A glutamate on a target helix, directly followed by another, is the most distinctive residue of this site: its carboxylate faces the binder's CDR2, while CDR3 lies against the acidic pair. The target is a pentatricopeptide repeat-containing protein from Rhododendron, possibly just one domain of it, and the binder is a 126-residue nanobody. Every structure here is a model, and every gain, loss or tie is a computational estimate rather than a measurement.

Target sequence: MYAKCGEIADSRKVFDGMRKRNIVTWTCIIAGYAWNGLGEEAISTFMVMKRCNIYANDLTMVSIIKACGLVGDLRLLRKFMRN

Starting nanobody: QVQLVESGGGLVQAGDSLRLSCAASGRTDDLQAVAWFRQAPGKEREFVAAINLLVGRPYYADSVRGRFTISKDNAKNTVNLRMNSLKSEDTAIYYCAAALIFLRRLLGRLDFYNYWGQGTQVTVSS

Predicted structure:
């Protein structure tokens, strides 16, 4: 879930803390947001993951597909699925 | 590395409309949320509105819902706050703020934002 990030209010500290995480932690955070209906947070987290050059696996992408559906934005989905 | 500059403040009459703009410059690629806060004399800075820059979804404090509209202009790299049906209680310095991640629960917290503008005065006379 977002618990590892949710205790830090400063967006810089949240951003920096997420940069130190591995793919498993990122996947869990993104899935937690997506499965709890927090599509915008899932997408935001995924964008940070990409900026940190951490490649999504299939589980991450399932969560992002769900998140894009929650926000209703197929343009973003197409952007994320492009190779 | 990000600079925010507010504009559009001024003196208006109750019932009037006003449009504020927040221009972002510098390394803006990482910004994910922009918010407006305001501070009336003798009061603490309070949340007014926010927008998710990736999705474009707006959020509002209850006191301004239905009267204020936050939007982004991608061409000009600005975030605007249109303020309709202004009241004397809306008199304040309005501040633009930006964050590097979007977390809905934290949009109203001052310590969530790293980048702040210097503010623009809005004065609503009766």
């Amino acid at each position: 879930m977002y618990a590892k990030c949710g205790e830090i209010a400063d967006s810089r500290k949240v951003f920096d803390g997420m940069r130190k995480r591995n793919i498993v932690t990122w996947t869990c955070i993104i899935a937690g947001y997506a499965w709890n209906g927090l599509g915008e947070e899932a997408i935001s987290t995924f964008m940070v993951m990409k900026r940190c050059n951490i490649y999504a696996n299939d589980l991450t992408m399932v969560s992002i597909i769900k998140a894009c559906g929650l926000v209703g934005d197929l343009r973003l989905l197409r952007k994320f699925m492009r190779n | 590395q990000v600079q925010l500059v507010e504009s559009g403040g001024g003196l208006v009459q109750a019932g009037d409309s006003l449009r504020l703009s927040c221009a972002a410059s510098g390394r803006t690629d990482d910004l994910q949320a922009v918010a407006w806060f305001r501070q009336a004399p003798g009061k603490e800075r309070e949340f007014v509105a926010a927008i998710n820059l990736l999705v474009g979804r707006p959020y509002y404090a209850d006191s301004v819902r239905g009267r204020f509209t936050i939007s982004k202009d991608n061409a000009k790299n600005t975030v605007n706050l249109r303020m309709n049906s202004l009241k004397s209680e809306d008199t304040a310095i309005y501040y633009c703020a930006a964050a590097l991640i979007f977390l809905r629960r934290l949009l109203g917290r001052l310590d969530f934002y790293n980048y702040w503008g210097q503010g623009t005065q809005v004065t609503v006379s009766s």

Numbering runs sequentially along each chain, with no antibody scheme. That glutamate is target Glu40, met at the start by binder Asn52, Arg57 and Tyr59. In CDR1, Asp30 pairs with target Arg51 and Gln32 hydrogen bonds to target Ser44, while CDR3 stretches from the acidic pair to target residues 9–18. Each step is compared with the parent sequence, meaning the best design so far.

Step 1, Tyr113Phe in CDR3, leaves predicted binding about the same. The tyrosine only grazes target Ser11, and the phenylalanine has no lasting contact. Neighbouring binder Phe112 also loses its packing against target Ala9. The hydroxyl seems to contribute little, and the parent sequence stays.

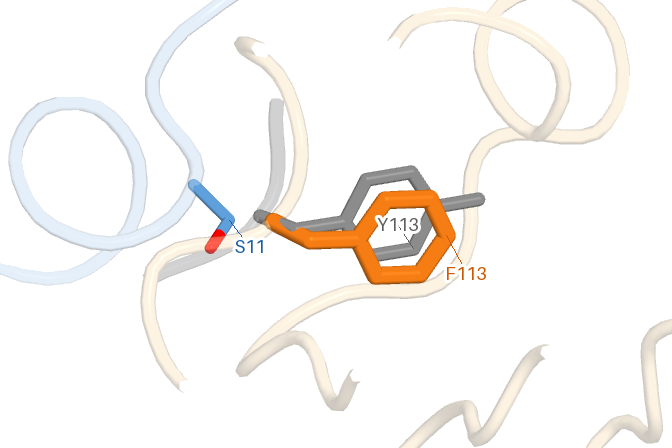
Tyr113Phe beside target Ser11, with the old side chain in gray, the new one in orange and target residues in blue. Each close-up shows one of several predicted models, with close polar atoms joined by dashes; the text goes by what most predictions agree on, which may be fewer bonds.

Step 2, Ile101Glu+Asn114Ser in CDR3, is predicted to boost binding. Ile101 lay against target Ser11, Val14 and Met18, whereas Glu101 forms a salt bridge with target Arg12. Asn114 hydrogen bonded to target Asp10, Ser11 and the Arg12 backbone, and the shorter serine keeps no stable contact. The pose shifts too: binder Leu100 leaves target Ser11, Arg12 and Phe15, and the backbones of both Leu100 and Asp30 now hydrogen bond to target Arg51. The gain may come from this repositioning, and neither mutation can take sole credit. Both enter the parent sequence.

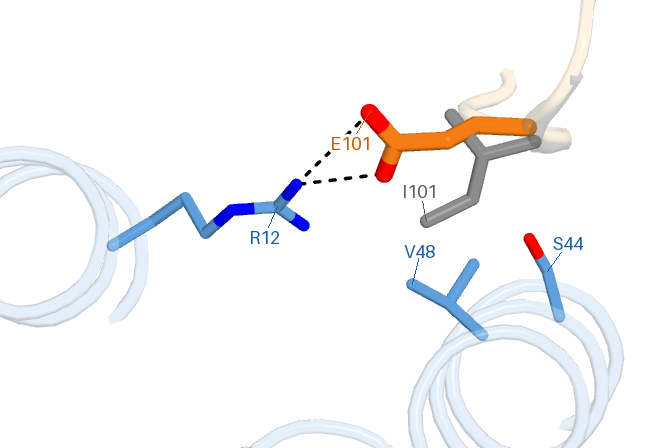
Ile101Glu with target Arg12, Ser44 and Val48, the old binder superposed on the new pose.

In step 3, Arg57Ile+Phe102Leu ranks worse. In CDR2, isoleucine still touches target Glu40 but loses the arginine's salt bridge to it, along with a hydrogen bond to the target Val71 backbone. In CDR3, Leu102 keeps the phenylalanine's contact with Glu40 and its backbone hydrogen bond to target Ser44. The missing charge is a plausible cause, though the smaller side chain at 102 may also matter. The pair is dropped.

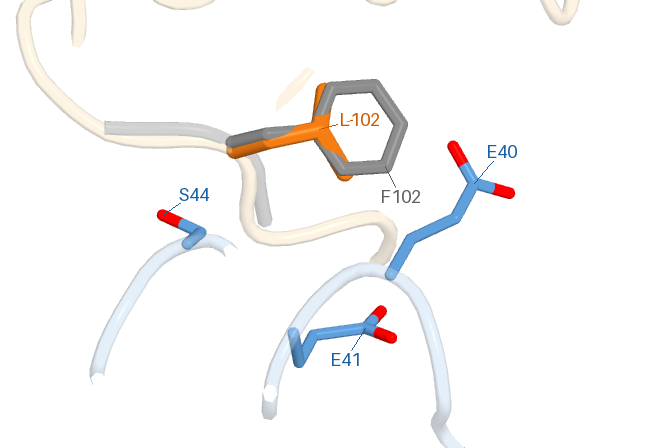
Phe102Leu next to target Glu40, Glu41 and Ser44.

Step 4, Leu54Thr+Leu100Phe, makes no appreciable difference to the ranking. Leu54 in CDR2 only skims target Ile43, Met47 and Leu76, while threonine settles against the latter two. Position 100 in CDR3 binds target Arg51 through its backbone, which phenylalanine does equally well. The closer packing brings no net benefit, so neither mutation is kept.

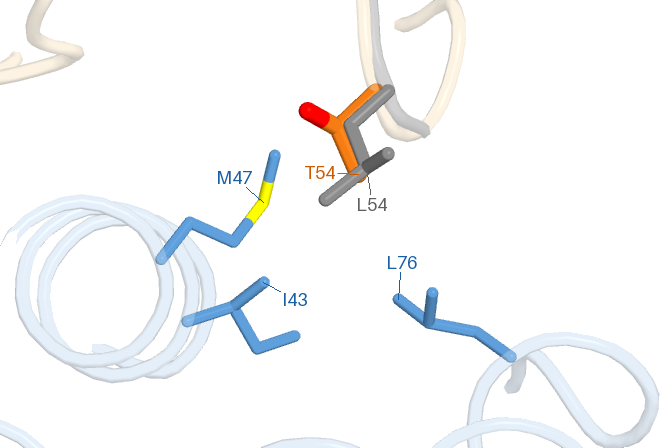
Leu54Thr near target Ile43, Met47 and Leu76.

With Glu101Asn, step 5 also ranks level with the parent sequence. The salt bridge to target Arg12 disappears, and the neutral amide merely brushes target Phe15, Ser44 and Val48. This suggests that the bridge alone does not explain step 2; exposed ion pairs often gain little once the cost of shedding water is paid. Glu101 stays.

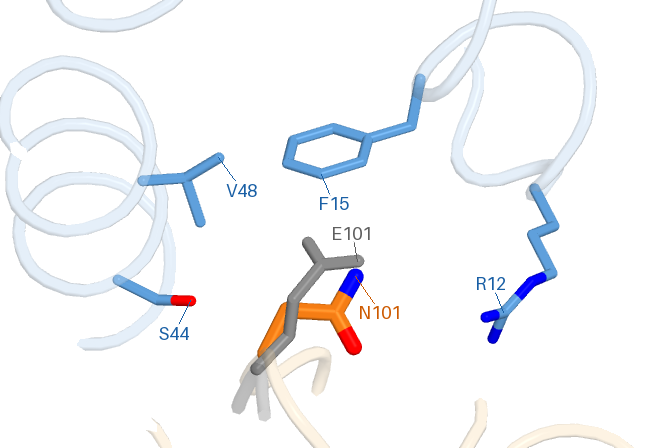
Glu101Asn among target Arg12, Phe15, Ser44 and Val48.

Step 6, Tyr59Arg in CDR2, ranks better. The tyrosine's hydrogen bond to target Glu40 becomes a salt bridge. Binder Arg57 stops packing against Glu40 but remains paired with its charge, and binder Arg104 gains packing against target Leu38 and Glu41 plus a salt bridge to Glu41. As a lone mutation, this is good evidence that the modelled acidic patch prefers a positive partner here to a neutral donor. Arg59 is carried forward.

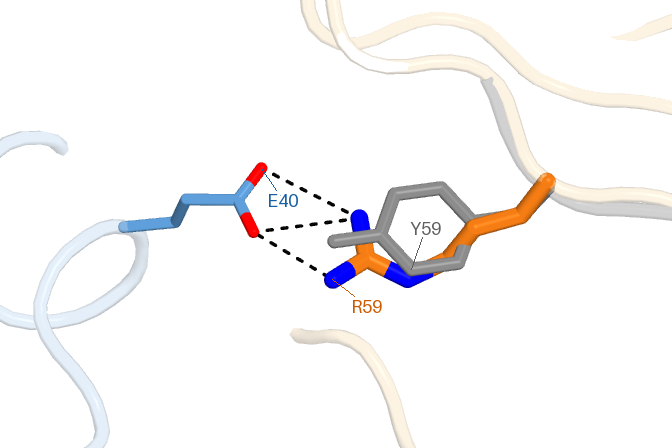
Tyr59Arg facing target Glu40.

Step 7, Arg57Lys+Arg104Ser, is predicted to diminish binding. Lysine keeps the charge at 57, yet hardly reaches target Glu40. Arg104 in CDR3 bridged both Glu40 and Glu41 and rested against Leu38 and Glu41; serine retains only hydrogen bonds to Glu41. Binder Phe102 loses its contact with Glu41 as well. The reach and broad guanidinium group of arginine probably suit this patch, although the two losses cannot be separated. Both arginines remain.

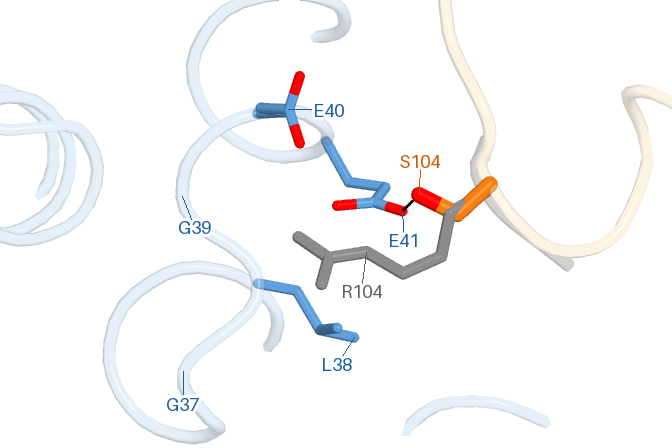
Arg104Ser beside the target stretch from Gly37 to Glu41.

For step 8, Leu54Ile+Leu103His, the prediction is a boost in binding. Leu54 was only glancing off target Ile43, and isoleucine now rests against target Leu76. In CDR3, Leu103 lay against target Arg12 and Glu41, whereas histidine meets the ring of target Tyr33. An aliphatic pairing and an aromatic pairing both make chemical sense, but their shares are unknown, especially as Thr54 also reached Leu76 in a variant that showed no gain. Both mutations join the parent sequence.

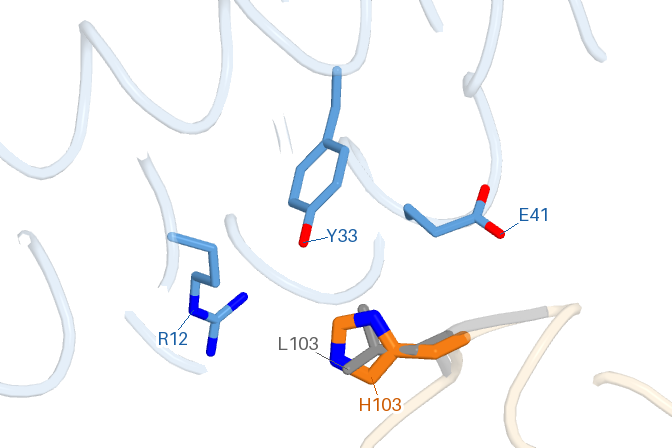
Leu103His with target Arg12, Tyr33 and Glu41.

Step 9, Gln32Phe+His103Val, ranks far worse. Gln32 in CDR1 hydrogen bonds to both the side chain and backbone of target Ser44. Phenylalanine spreads over target Ser44, Met47, Val48 and Arg51 but cannot make those bonds. Val103 trades target Tyr33 for Glu41, while binder Asp30 loses its backbone bond to Arg51 and binder Arg104 loses packing. Extra nonpolar contact apparently fails to replace what is lost, and the pair is discarded.

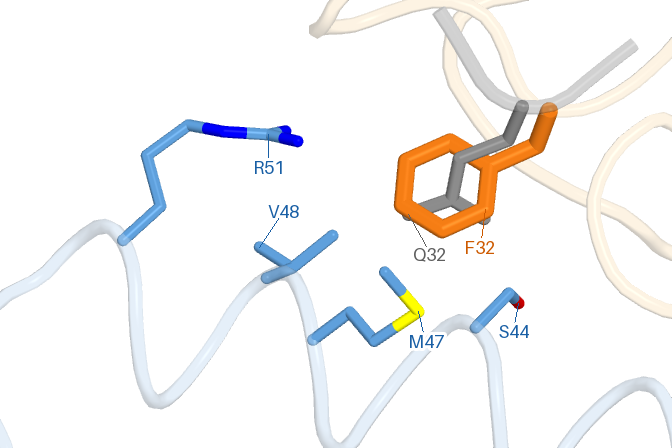
Gln32Phe against target Ser44, Met47, Val48 and Arg51.

Step 10, Asp30Phe+Gln32Lys in CDR1, is predicted to diminish binding sharply. The variant cannot be placed reliably on the target, so there are no new contacts to interpret. It removes the carboxylate paired with target Arg51 and the amide bonded to target Ser44, and adds a positive charge that could repel Arg51. The parent sequence is unchanged.

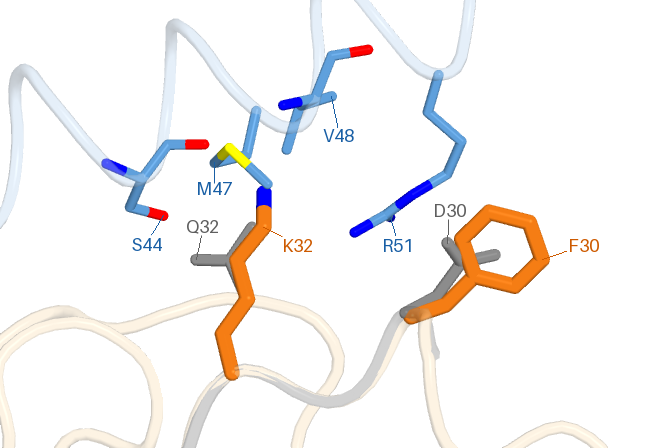
Gln32Lys and Asp30Phe, with the variant overlaid on the earlier pose near target Ser44, Met47, Val48 and Arg51.

In step 11, Arg59Tyr+Leu106Gly ranks worse. Position 59 falls back from a salt bridge to a hydrogen bond with target Glu40, and binder Arg104 leaves target Leu38. Neither leucine nor glycine at CDR3 position 106 holds on to the target. The result fits step 6 run in reverse, though glycine might also loosen the loop. Neither mutation is adopted.

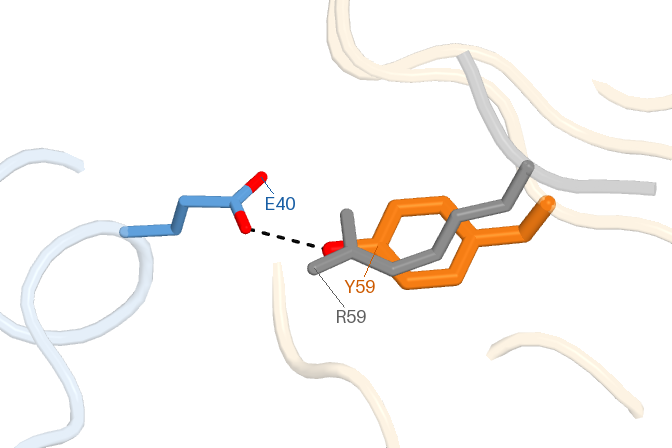
Arg59Tyr at target Glu40.

Step 12, Asp30Glu, is neutral for predicted binding. Glutamate preserves the salt bridge, packing and backbone hydrogen bond with target Arg51. Two flexible charged partners can presumably absorb an extra methylene. With nothing gained, Asp30 stays.

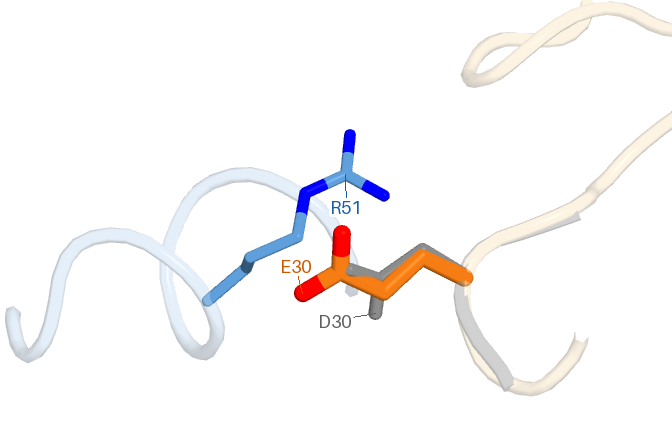
Asp30Glu alongside target Arg51.

Step 13, Leu100Lys+His103Tyr in CDR3, comes out ranking worse. Leu100 now sits only loosely by target Val48 and Arg51, and lysine makes a backbone hydrogen bond to Arg51. Tyr103 keeps target Tyr33, adds packing against Glu41 and hydrogen bonds to Arg12. However, binder Phe102 loses Glu41, and binder Arg104 loses both Leu38 and its salt bridge to Glu40. The larger ring may displace its neighbours, or the lysine may sit poorly near Arg51. The pair is set aside.

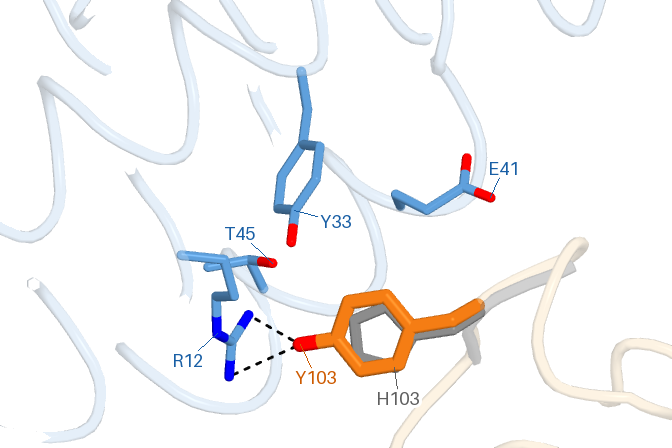
His103Tyr among target Arg12, Tyr33, Glu41 and Thr45.

Step 14, Ile54Trp+Arg104His, is predicted to diminish binding greatly. Tryptophan lies against target Met47 instead of Leu76. Histidine, shorter and mostly uncharged, hydrogen bonds to target Glu41 but gives up the arginine's salt bridges and packing. CDR1 suffers too: Asp30 loses its backbone bond to target Arg51, Gln32 loses its bond to the Ser44 backbone, and binder Arg27 comes close to the like-charged Arg51. Lost charge and added bulk could both contribute, and neither mutation is kept.

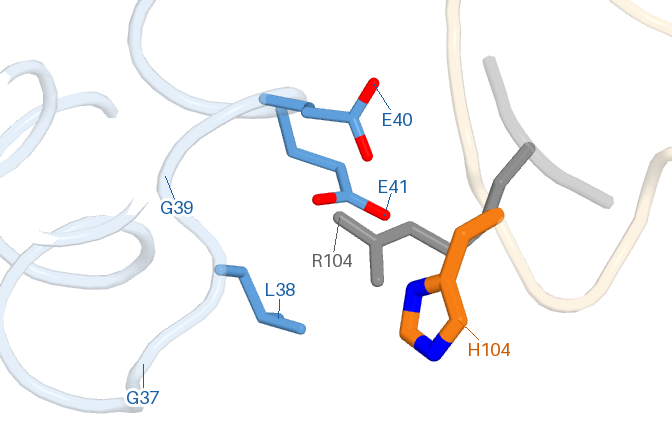
Arg104His next to target Gly37, Leu38, Gly39, Glu40 and Glu41.

Step 15, Asp30Pro+Phe102Tyr, ranks much worse. Proline still touches target Arg51, but has neither a charge nor a backbone NH, and both the salt bridge and the backbone hydrogen bond vanish. Tyr102 reproduces the phenylalanine's contacts with target Glu40, Glu41 and Ser44. That points toward position 30, without clearing the added hydroxyl. The parent sequence stands.

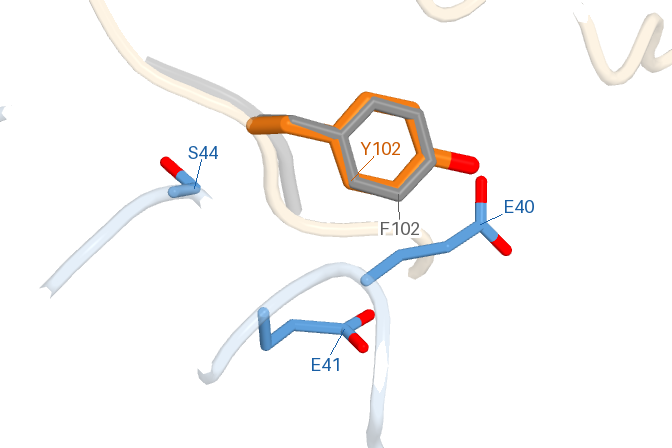
Phe102Tyr with target Glu40, Glu41 and Ser44.

Step 16, Gln32Glu+Arg59Tyr, is predicted to diminish binding. Glu32 gains a salt bridge to target Arg51 and still bonds to the Ser44 side chain, but loses the bond to its backbone, probably because a carboxylate cannot donate one. Tyr59 again offers target Glu40 only a hydrogen bond. Binder Asp30 loses its backbone bond and Arg104 its packing. Since Tyr59 is already disfavoured, the effect of Glu32 itself is unclear, and both are dropped.

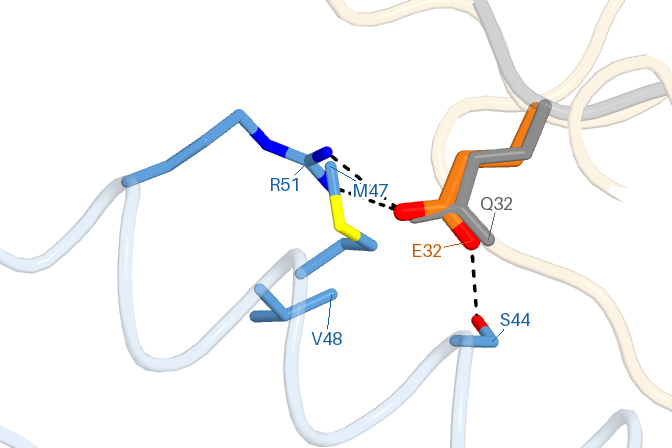
Gln32Glu near target Ser44, Met47, Val48 and Arg51.

Step 17, Leu100Thr, leaves the ranking essentially unchanged. In place of leucine's faint contact with target Val48 and Arg51, threonine makes a backbone hydrogen bond to Arg51. Together with step 4, this suggests that the side chain here matters little among the uncharged residues tried. Leu100 is retained.

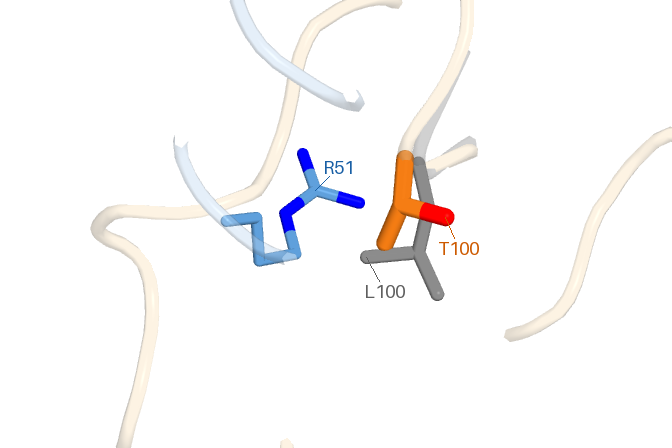
Leu100Thr beside target Arg51.

In step 18, Arg57Ile+Phe102Lys ranks far worse, and no trustworthy pose emerges. The mutations remove a salt bridge to target Glu40 and the ring lying over Glu40 and Glu41. Ile57 did less harm when paired with Leu102 in step 3, albeit in an earlier parent sequence. Position 102 may therefore need a nonpolar side chain despite its acidic neighbours. The variant is discarded.

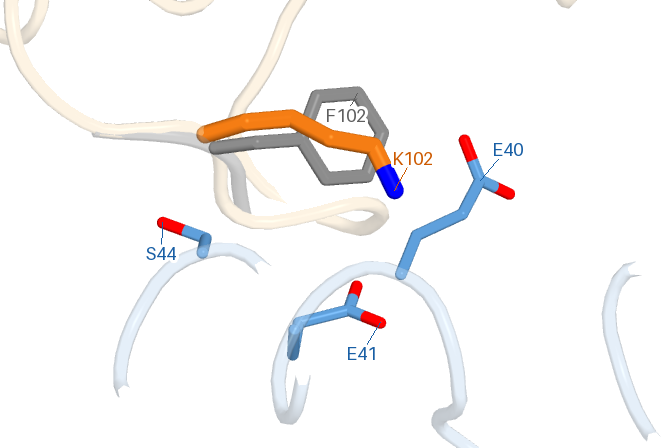
Phe102Lys, with the variant overlaid on the earlier pose by target Glu40, Glu41 and Ser44.

Step 19, Glu101Pro+Phe102Gly, brings a steep drop in predicted binding, again without a dependable model of the complex. Glu101 was contacting target Arg12 and Val48, and Phe102 the acidic pair and Ser44. Since asparagine is tolerated at 101, the lost ring or a CDR3 backbone reshaped by proline and glycine is a likelier cause than the lost charge. Neither is kept.

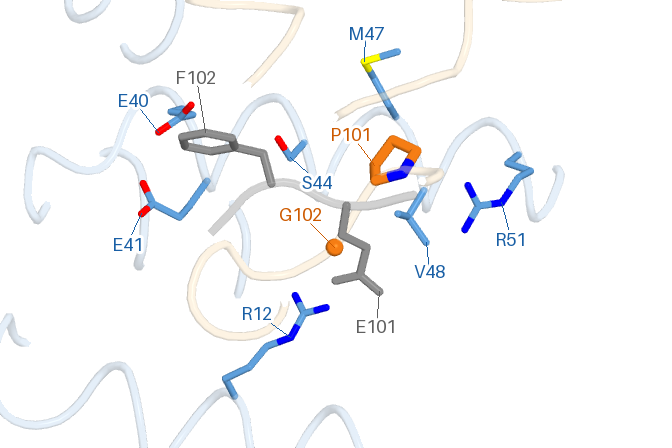
Glu101Pro and Phe102Gly with target Arg12, Glu40, Glu41, Ser44, Met47, Val48 and Arg51.

The best design overall is the parent sequence from step 8, carrying Leu54Ile+Tyr59Arg+Ile101Glu+Leu103His+Asn114Ser. It ranks far better than the start and its interface is modelled with confidence, though whether it really binds is unknown.

Final nanobody: QVQLVESGGGLVQAGDSLRLSCAASGRTDDLQAVAWFRQAPGKEREFVAAINLIVGRPRYADSVRGRFTISKDNAKNTVNLRMNSLKSEDTAIYYCAAALEFHRRLLGRLDFYSYWGQGTQVTVSS

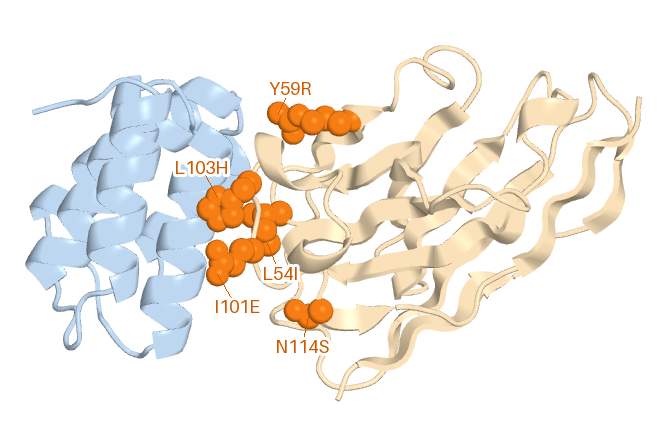
The whole final complex, with the target in pale blue, the binder in pale orange and side chains that differ from the start as orange spheres.

What the predictions favor is a binder that surrounds target Glu40 and Glu41 with arginines at 57, 59 and 104, supported by the Asn52 hydrogen bond and the Phe102 ring. The evidence is cleanest for Arg59, as the other arginines and Phe102 are only ever changed alongside another mutation. In CDR1, they favor an acid of either length at 30 facing target Arg51, and glutamine at 32 for target Ser44. At the edges, a modest aliphatic side chain at 54 by target Leu76 and histidine at 103 by target Tyr33 do well together, and binder Val55 rests against target Val71. Positions 100, 101 and 113 tolerate some uncharged substitutions.

The changes to avoid, judging from mostly paired mutations, are shortening or neutralising those arginines, removing the acid at 30, putting lysine or glycine at 102, and adding bulky rings at 32 or 54. A new contact is no guarantee of a predicted gain, particularly when the binder gives up polar bonds to target Glu40, Glu41, Ser44 or Arg51 in exchange.